Engineer: A methionine on one of the target's helices sits amid several side chains of our nanobody. The target is a Rikenellaceae protein with a peptidase S24/S26A/S26B/S26C domain, and both chains are numbered sequentially.

Target: MKRTVPNRMLFAETRDQLLAGREVVVRVLGQSMLPFFRSGSRITLRPLREGDLRRGHVVLGETDNGHFVVHRILTVGDERVTLLGDGNTVGTETIPRERIYGIVDCGRLHLWLAERWMRLRPLRRYPLAILRRICRK

Starting nanobody: QVQLQESGGGLVQAGGSLRLSCAASGTVSSIVAMGWYRQAPGKERELVAGILRSGRILYADSVKSRFTISRDNAKNTVYLQMNSLKPEDTAVYYCAAYLRTDPYTEYWGQGTQVTVSS

Computed backbone of the complex, before any changes:
């Protein structure tokens, strides 16, 4: 797993399209959104609307270092939002609200399952280890 | 279909300058971003500089005061002026272009070696 795909230019263009009000389809790279999105999956990001920043929603955000992530919202503060990939147990990102550019629409069942997954955070490393082996090939 | 041709790499003394060129051919009207990545031995490929169709420019922090990216739209070519080169800039430099498809399509050049001797 040494491959890192530098996506910064692609996601900067994606940000500009979302800020202009357009939807963008991107591929999820890596395993940080297992089990809900496998590496290589197509996801559609749409511009944010009022009320979209909520626990459980999957968003595109930009860190202070200029790195882009597509991760799930854990908490929403007044000025900053904390994100964590579904396939991670540690390594949250806390970014300003104005650096969240787009959202993946998910149905109610997806959001219900995601809440269960978030509550399992310390224990989910075990099924993730199995999934990472299966999805590696 | 887009083909990318890099040129301008080589060996240079520390403190020197090089100018890289990347000419795009084919269906170039669909290109929405072009730029340069680099990969040093044993390291991961990283963005060096990029220019979006909108004109927005990106630089890696390690290069932003020393490198300048520019674009000639008539020739569909981007340039990377590299000044004050350091040995740590030694890498294979790749041109990349992104097309607006669903999802975005990326094209890569063959790469050009830049070696900065101390």
């Amino acid at each position: 797993m040494k491959r890192t795909v530098p996506n910064r230019m692609l996601f900067a263009e994606t940000r500009d399209q979302l800020l202009a009000g357009r939807e963008v389809v991107v591929r999820v790279l890596g395993q940080s959104m297992l089990p809900f999105f496998r590496s290589g999956s197509r996801i559609t990001l749409r511009p944010l609307r009022e009320g979209d920043l909520r626990r459980g929603h999957v968003v595109l955000g930009e860190t202070d270092n200029g790195h882009f992530v597509v991760h799930r919202i854990l908490t929403v503060g007044d000025e900053r939002v904390t994100l964590l990939g579904d396939g991670n147990t540690v390594g949250t990102e806390t970014i300003p609200r104005e650096r969240i550019y787009g959202i993946v629409d998910c149905g109610r069942l997806h959001l219900w399952l995601a809440e269960r997954w978030m509550r399992l955070r310390p224990l989910r490393r075990y099924p993730l280890a199995i999934l990472r082996r299966i999805c590696r090939k | 279909q887009v083909q990318l041709q890099e040129s301008g790499g080589g060996l240079v003394q520390a403190g020197g300058s090089l100018r890289l060129s990347c000419a795009a051919s084919g269906t170039v009207s669909s290109i929405v971003a072009m730029g340069w990545y680099r990969q040093a031995p044993g390291k991961e490929r990283e963005l060096v500089a990029g220019i979006l169709r909108s004109g927005r420019i990106l630089y890696a922090d390690s290069v932003k005061s020393r490198f300048t990216i520019s674009r000639d739209n008539a020739k569909n070519t981007v340039y990377l002026q590299m000044n004050s080169l350091k040995p740590e800039d030694t890498a294979v430099y790749y041109c990349a272009a992104y097309l607006r498809t669903d999802p975005y399509t990326e094209y890569w050049g063959q790469g050009t070696q830049v070696t900065v001797s101390s």

Analyst: That is the target's Met9. All structures and outcomes here are unverified model predictions, not measurements.

Engineer: Is the binder mutation Tyr104Thr predicted to be a gain-of-affinity substitution?

Analyst: No, predicted affinity falls. In CDR3, Tyr104 rests against the target's Leu10, Glu13 and Val24. The variant has no reliable pose, but threonine is probably too short and polar for this largely greasy patch.

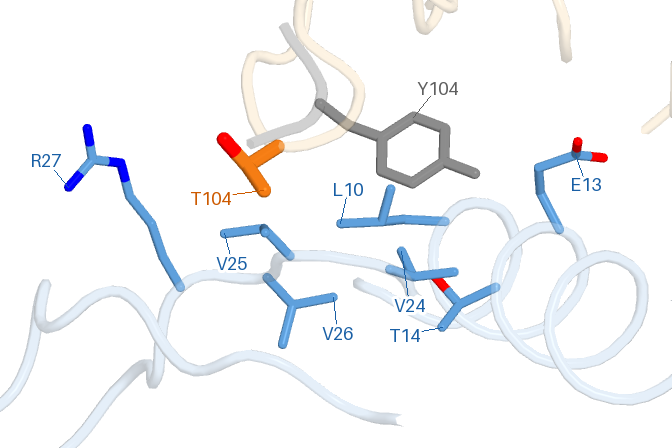
Tyr104Thr overlaid on the parent pose near Leu10, Glu13 and Val24, with the old side chain gray, the new orange and the target blue. Dashes in these pictures mark polar contacts in a single prediction; the text goes by what most predictions agree on, which may be fewer bonds.

Engineer: Can I order Arg53Ser without worrying about losing predicted binding?

Analyst: Yes, predicted binding improves. Arg53 in CDR2 has no lasting contact, whereas serine hydrogen-bonds to the target's Glu13 and Gln17, and its backbone also bonds to Glu13. A small polar residue seems to fit closer to the helix. Binder Tyr104 also gains a backbone bond to target Val25. Ser53 joins the parent sequence.

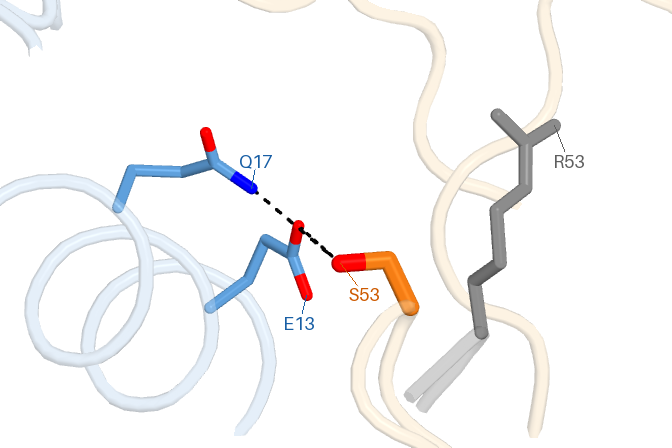
Arg53Ser with target Glu13 and Gln17.

Engineer: Would Met34Leu with Arg100Gln be expected to raise or lower binding?

Analyst: Neither, most likely. Either residue at 34 only grazes the target's Met9. Gln100 removes a like-charge approach to target Arg22 but finds no steady partner, and the backbone bond to Val25 is lost.

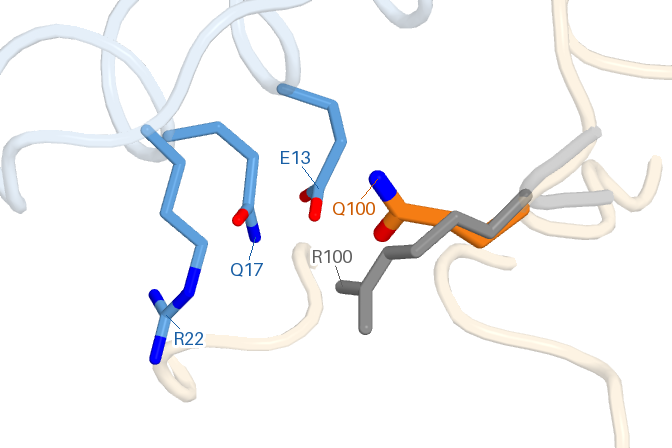
Arg100Gln with target Glu13, Gln17 and Arg22.

Engineer: Does Ala96Met disrupt association?

Analyst: No, it is predicted to be unaffected. The longer side chain packs against Met9, which alanine hardly reaches, but the binder's Ala33 and Tyr37 lose their contacts there, suggesting an even trade.

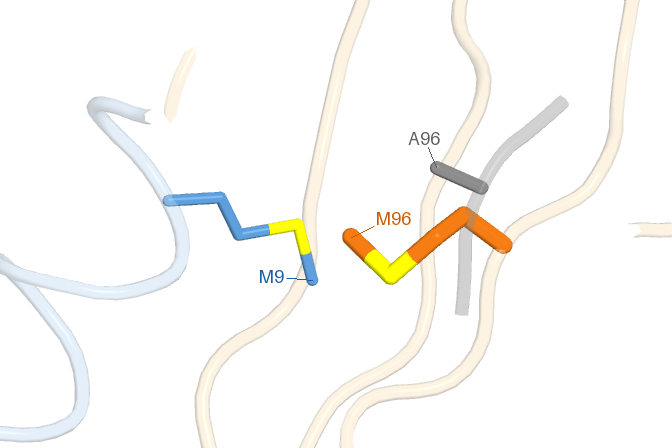
Ala96Met with target Met9.

Engineer: Evaluate Val32Ile: is it predicted to be a better binder, a worse binder, or equivalent?

Analyst: Equivalent, by prediction. Both lean on the target's Glu13 from CDR1, so the extra carbon apparently adds little.

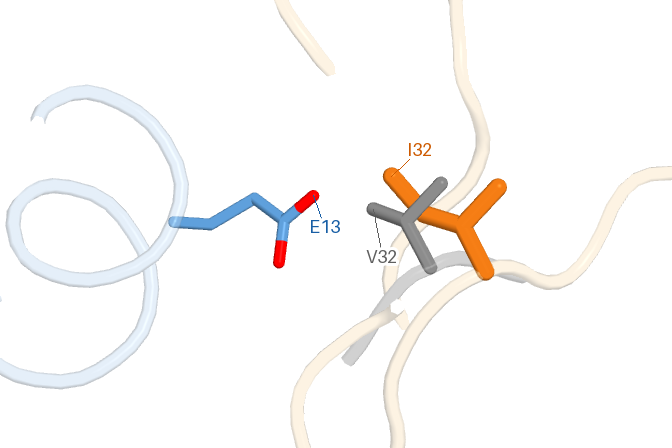
Val32Ile with target Glu13.

Engineer: Should the Pro103Gly variant be considered a downgrade?

Analyst: No, it models as a lateral move. Proline lies against the target's strand residues Val25, Val26, Arg27 and Arg42, while glycine only brushes the first three. New packing by the binder's Arg56, Arg100 and Asp102 may compensate.

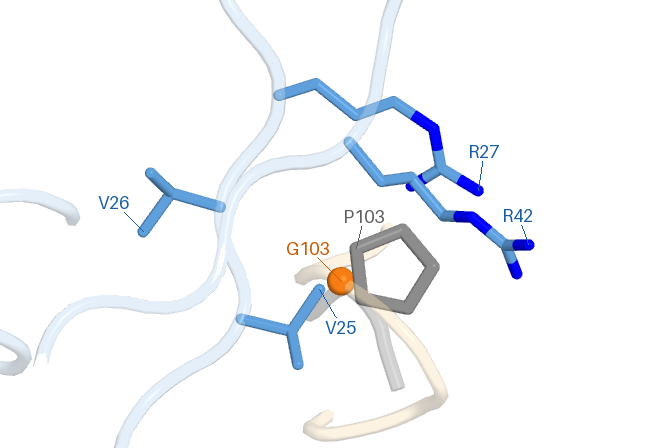
Pro103Gly with target Val25, Val26, Arg27 and Arg42.

Engineer: Is Tyr104Leu expected to gain affinity?

Analyst: Yes, predicted affinity improves. Leucine keeps tyrosine's packing on Leu10 and Val24 and its backbone bond to Val25, and adds contact with Glu13. It plausibly fits between helix and strand better than a ring, with the greasy bulk threonine lacks. Binder Asp102 also gains a salt bridge to target Arg42, and binder Glu106 a hydrogen bond to target Asn7. Leu104 is carried forward.

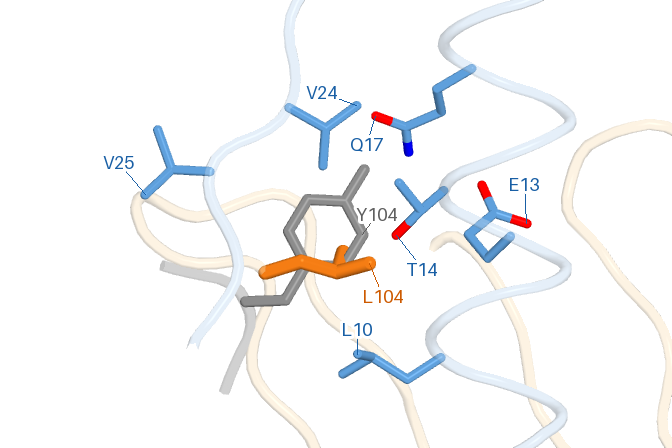
Tyr104Leu with target Leu10, Glu13, Val24 and Val25.

Engineer: Can I safely order Arg56Thr with Glu106Gln?

Analyst: Yes, predicted binding holds steady. Thr56 gives up a salt bridge to the target's Asp16 but also escapes its like-charged Arg15, effects that may cancel. Gln106 loses the bond to Asn7.

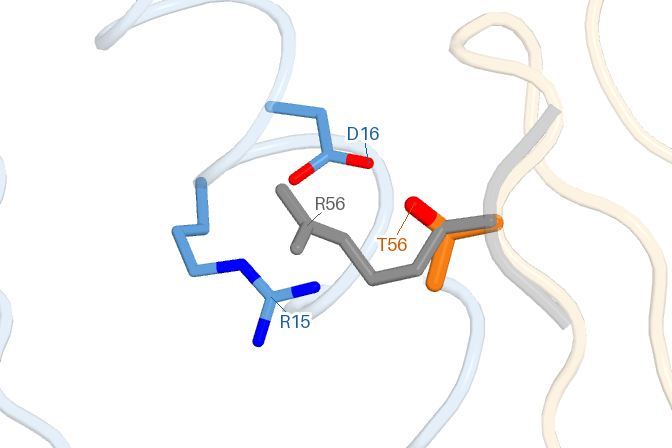
Arg56Thr with target Arg15 and Asp16.

Engineer: Relative to the parent sequence, would Tyr98Phe be expected to raise or lower binding?

Analyst: Neither; predicted binding is unchanged. This CDR3 ring still covers Met9 and Leu10 and now touches Asn7, though Glu106 loses its bond there. The hydroxyl looks dispensable.

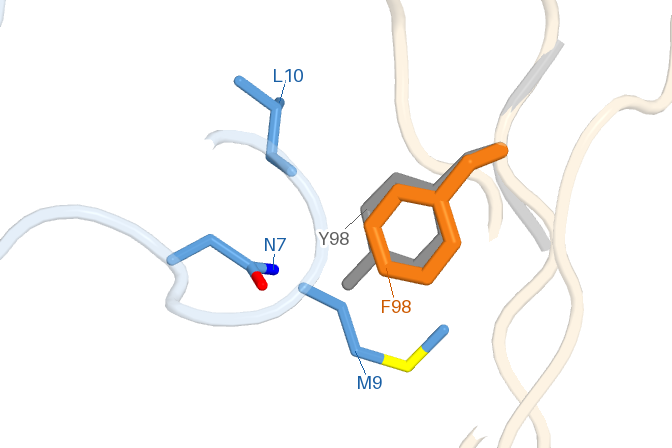
Tyr98Phe with target Asn7, Met9 and Leu10.

Engineer: Does Leu99Ile disrupt association?

Analyst: No effect is predicted. Neither side chain makes lasting contact with the target.

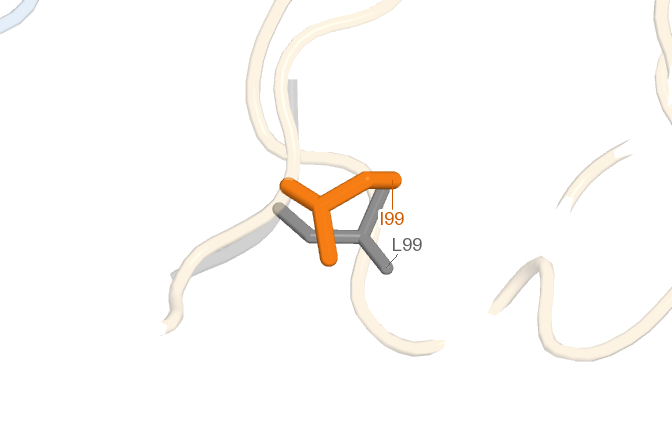
Leu99Ile, with no target residue close enough to draw.

Engineer: Is Glu106His better, worse or equivalent?

Analyst: Equivalent in the model. Histidine drops the Asn7 bond and only skims Leu10, while the binder's framework residues Tyr37 and Trp108 gain possibly offsetting contacts with target Pro6.

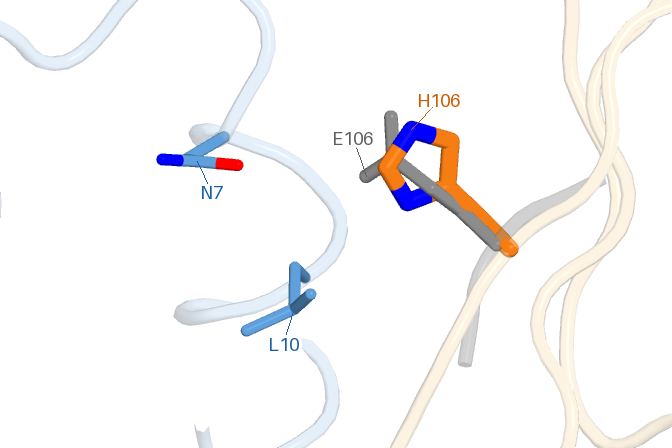
Glu106His with target Asn7 and Leu10.

Engineer: Is Tyr98Val with Asp102Pro a downgrade?

Analyst: No, a predicted upgrade. Valine keeps the packing on Met9 and Leu10 with less bulk, and binder Ala33 regains Met9. Proline replaces aspartate's Val25 contact and Arg42 salt bridge with a backbone hydrogen bond to Arg42. Leu104 shifts from Leu10 to the target's Thr14. This variant alone cannot apportion the credit, and both mutations enter the parent sequence.

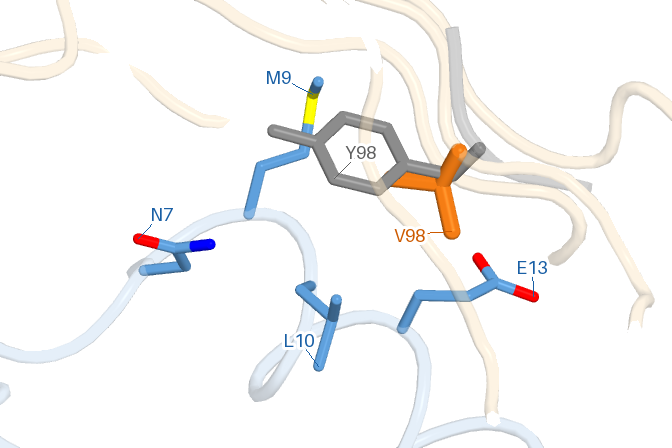
Tyr98Val with target Asn7, Met9, Leu10 and Glu13.

Engineer: Is Ala96Gly with Glu106Met predicted to gain affinity?

Analyst: No, predicted affinity is unchanged. Glycine, like alanine, scarcely reaches Met9. Met106 exchanges glutamate's Asn7 bond and Leu10 contact for packing on Met9, apparently a comparable arrangement.

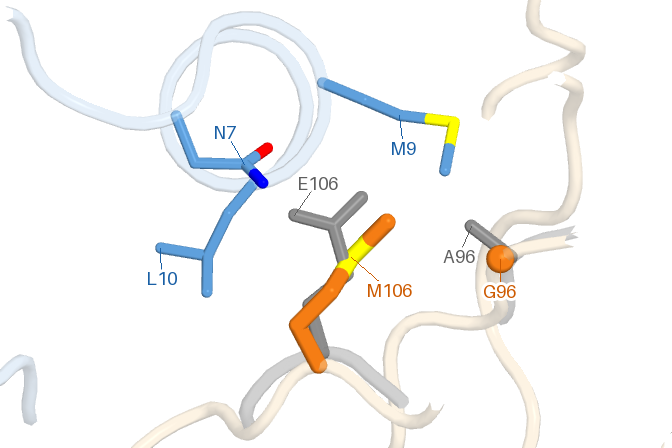
Glu106Met and Ala96Gly with target Asn7, Met9 and Leu10.

Engineer: Can I order Gly35His without risking predicted binding?

Analyst: No, predicted binding drops sharply. The binder's Gly35 lies just within reach of Met9, and the variant has no dependable pose. A ring here probably takes space that the target's methionine needs.

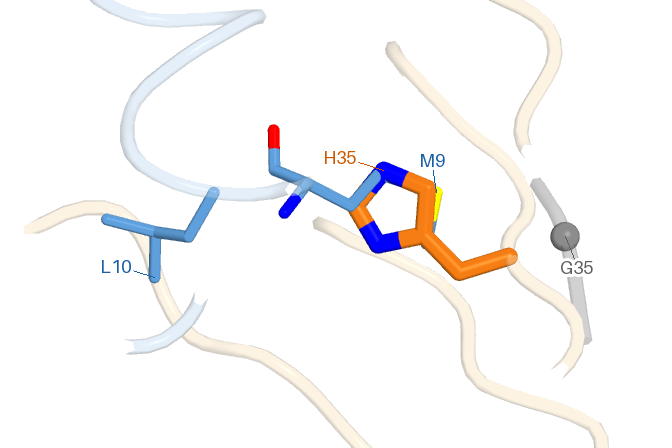
Gly35His overlaid on the parent pose near target Met9 and Leu10.

Engineer: Would reverting with Pro102Asp be predicted to raise or lower binding?

Analyst: Neither, most likely. Aspartate restores the Val25 contact and Arg42 salt bridge in place of proline's backbone bond. Since either serves, Val98 probably supplied most of the paired gain, perhaps by letting the helix sit closer. The parent sequence keeps proline.

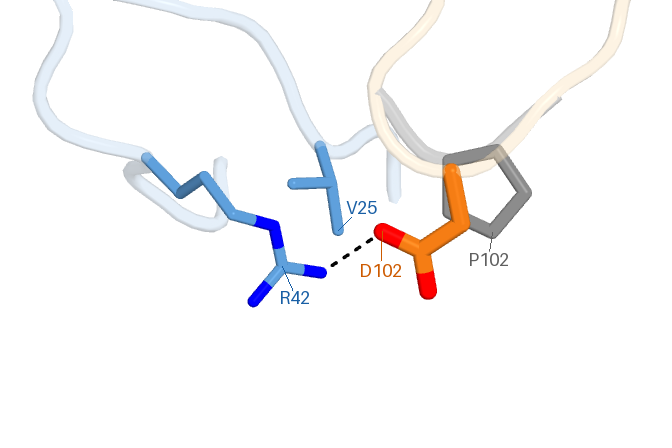
Pro102Asp with target Val25 and Arg42.

Engineer: Does Thr105Arg disrupt association?

Analyst: No, it is expected to be unaffected. Threonine hardly touches Leu10, and arginine brings a like charge near the target's Arg27. The contacts don't explain why this is tolerated.

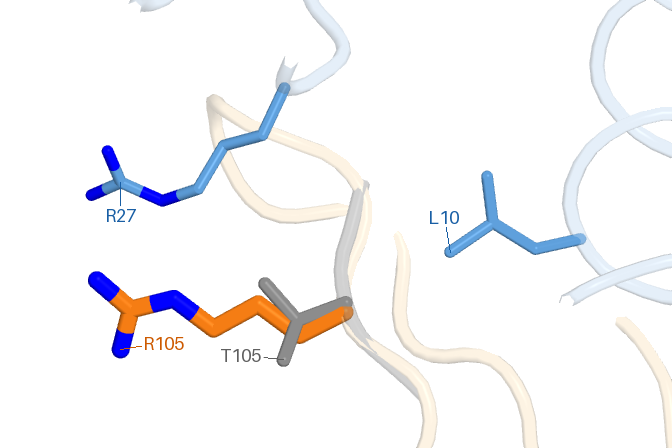
Thr105Arg with target Leu10 and Arg27.

Engineer: Evaluate Leu52Lys with Ser54Tyr.

Analyst: A worse binder, by prediction. Lysine forms salt bridges to Glu13 and Asp16, but gives up leucine's packing on the target's Ala12 and Glu13. Tyrosine loses serine's hydrogen bond and packing with Asp16, and Ser53 loses both bonds to Glu13. Close fit seems to matter more than added charge here, though neither mutation can be blamed alone.

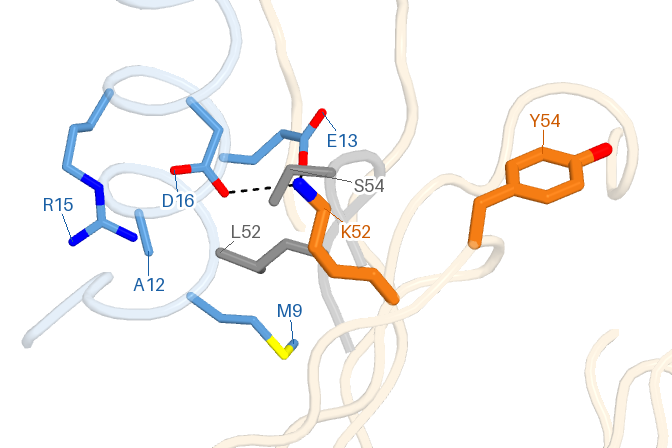
Leu52Lys and Ser54Tyr with target Ala12, Glu13 and Asp16.

Engineer: Which design is best overall?

Analyst: The one carrying Arg53Ser, Tyr98Val, Asp102Pro and Tyr104Leu. It is predicted to bind far better than the start, with a confidently modelled interface.

Final nanobody: QVQLQESGGGLVQAGGSLRLSCAASGTVSSIVAMGWYRQAPGKERELVAGILSSGRILYADSVKSRFTISRDNAKNTVYLQMNSLKPEDTAVYYCAAVLRTPPLTEYWGQGTQVTVSS

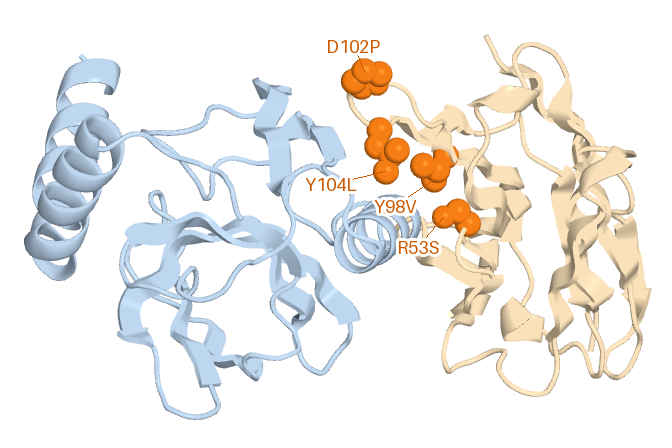
The final complex, with the target pale blue, the binder pale orange and the changed side chains as orange spheres.

Engineer: What does this target want from a binder?

Analyst: The predictions favor a hydrophobic cradle for the target's Met9, built from binder Ala33, Tyr37, Leu47 and a compact Val98, with Gly35 leaving room. Along the helix, they favor Leu52 against Ala12 and Glu13, and small hydrogen-bonding serines at 53 and 54 facing Glu13 and Asp16. Between helix and strand, they favor leucine at 104, packed on Val24 with its backbone bonded to Val25. Proline or aspartate at 102 can engage Arg42, and binder positions 96, 99, 105 and 106 look tolerant. They disfavor bulk at 35, a short polar residue at 104, and lysine at 52 combined with tyrosine at 54.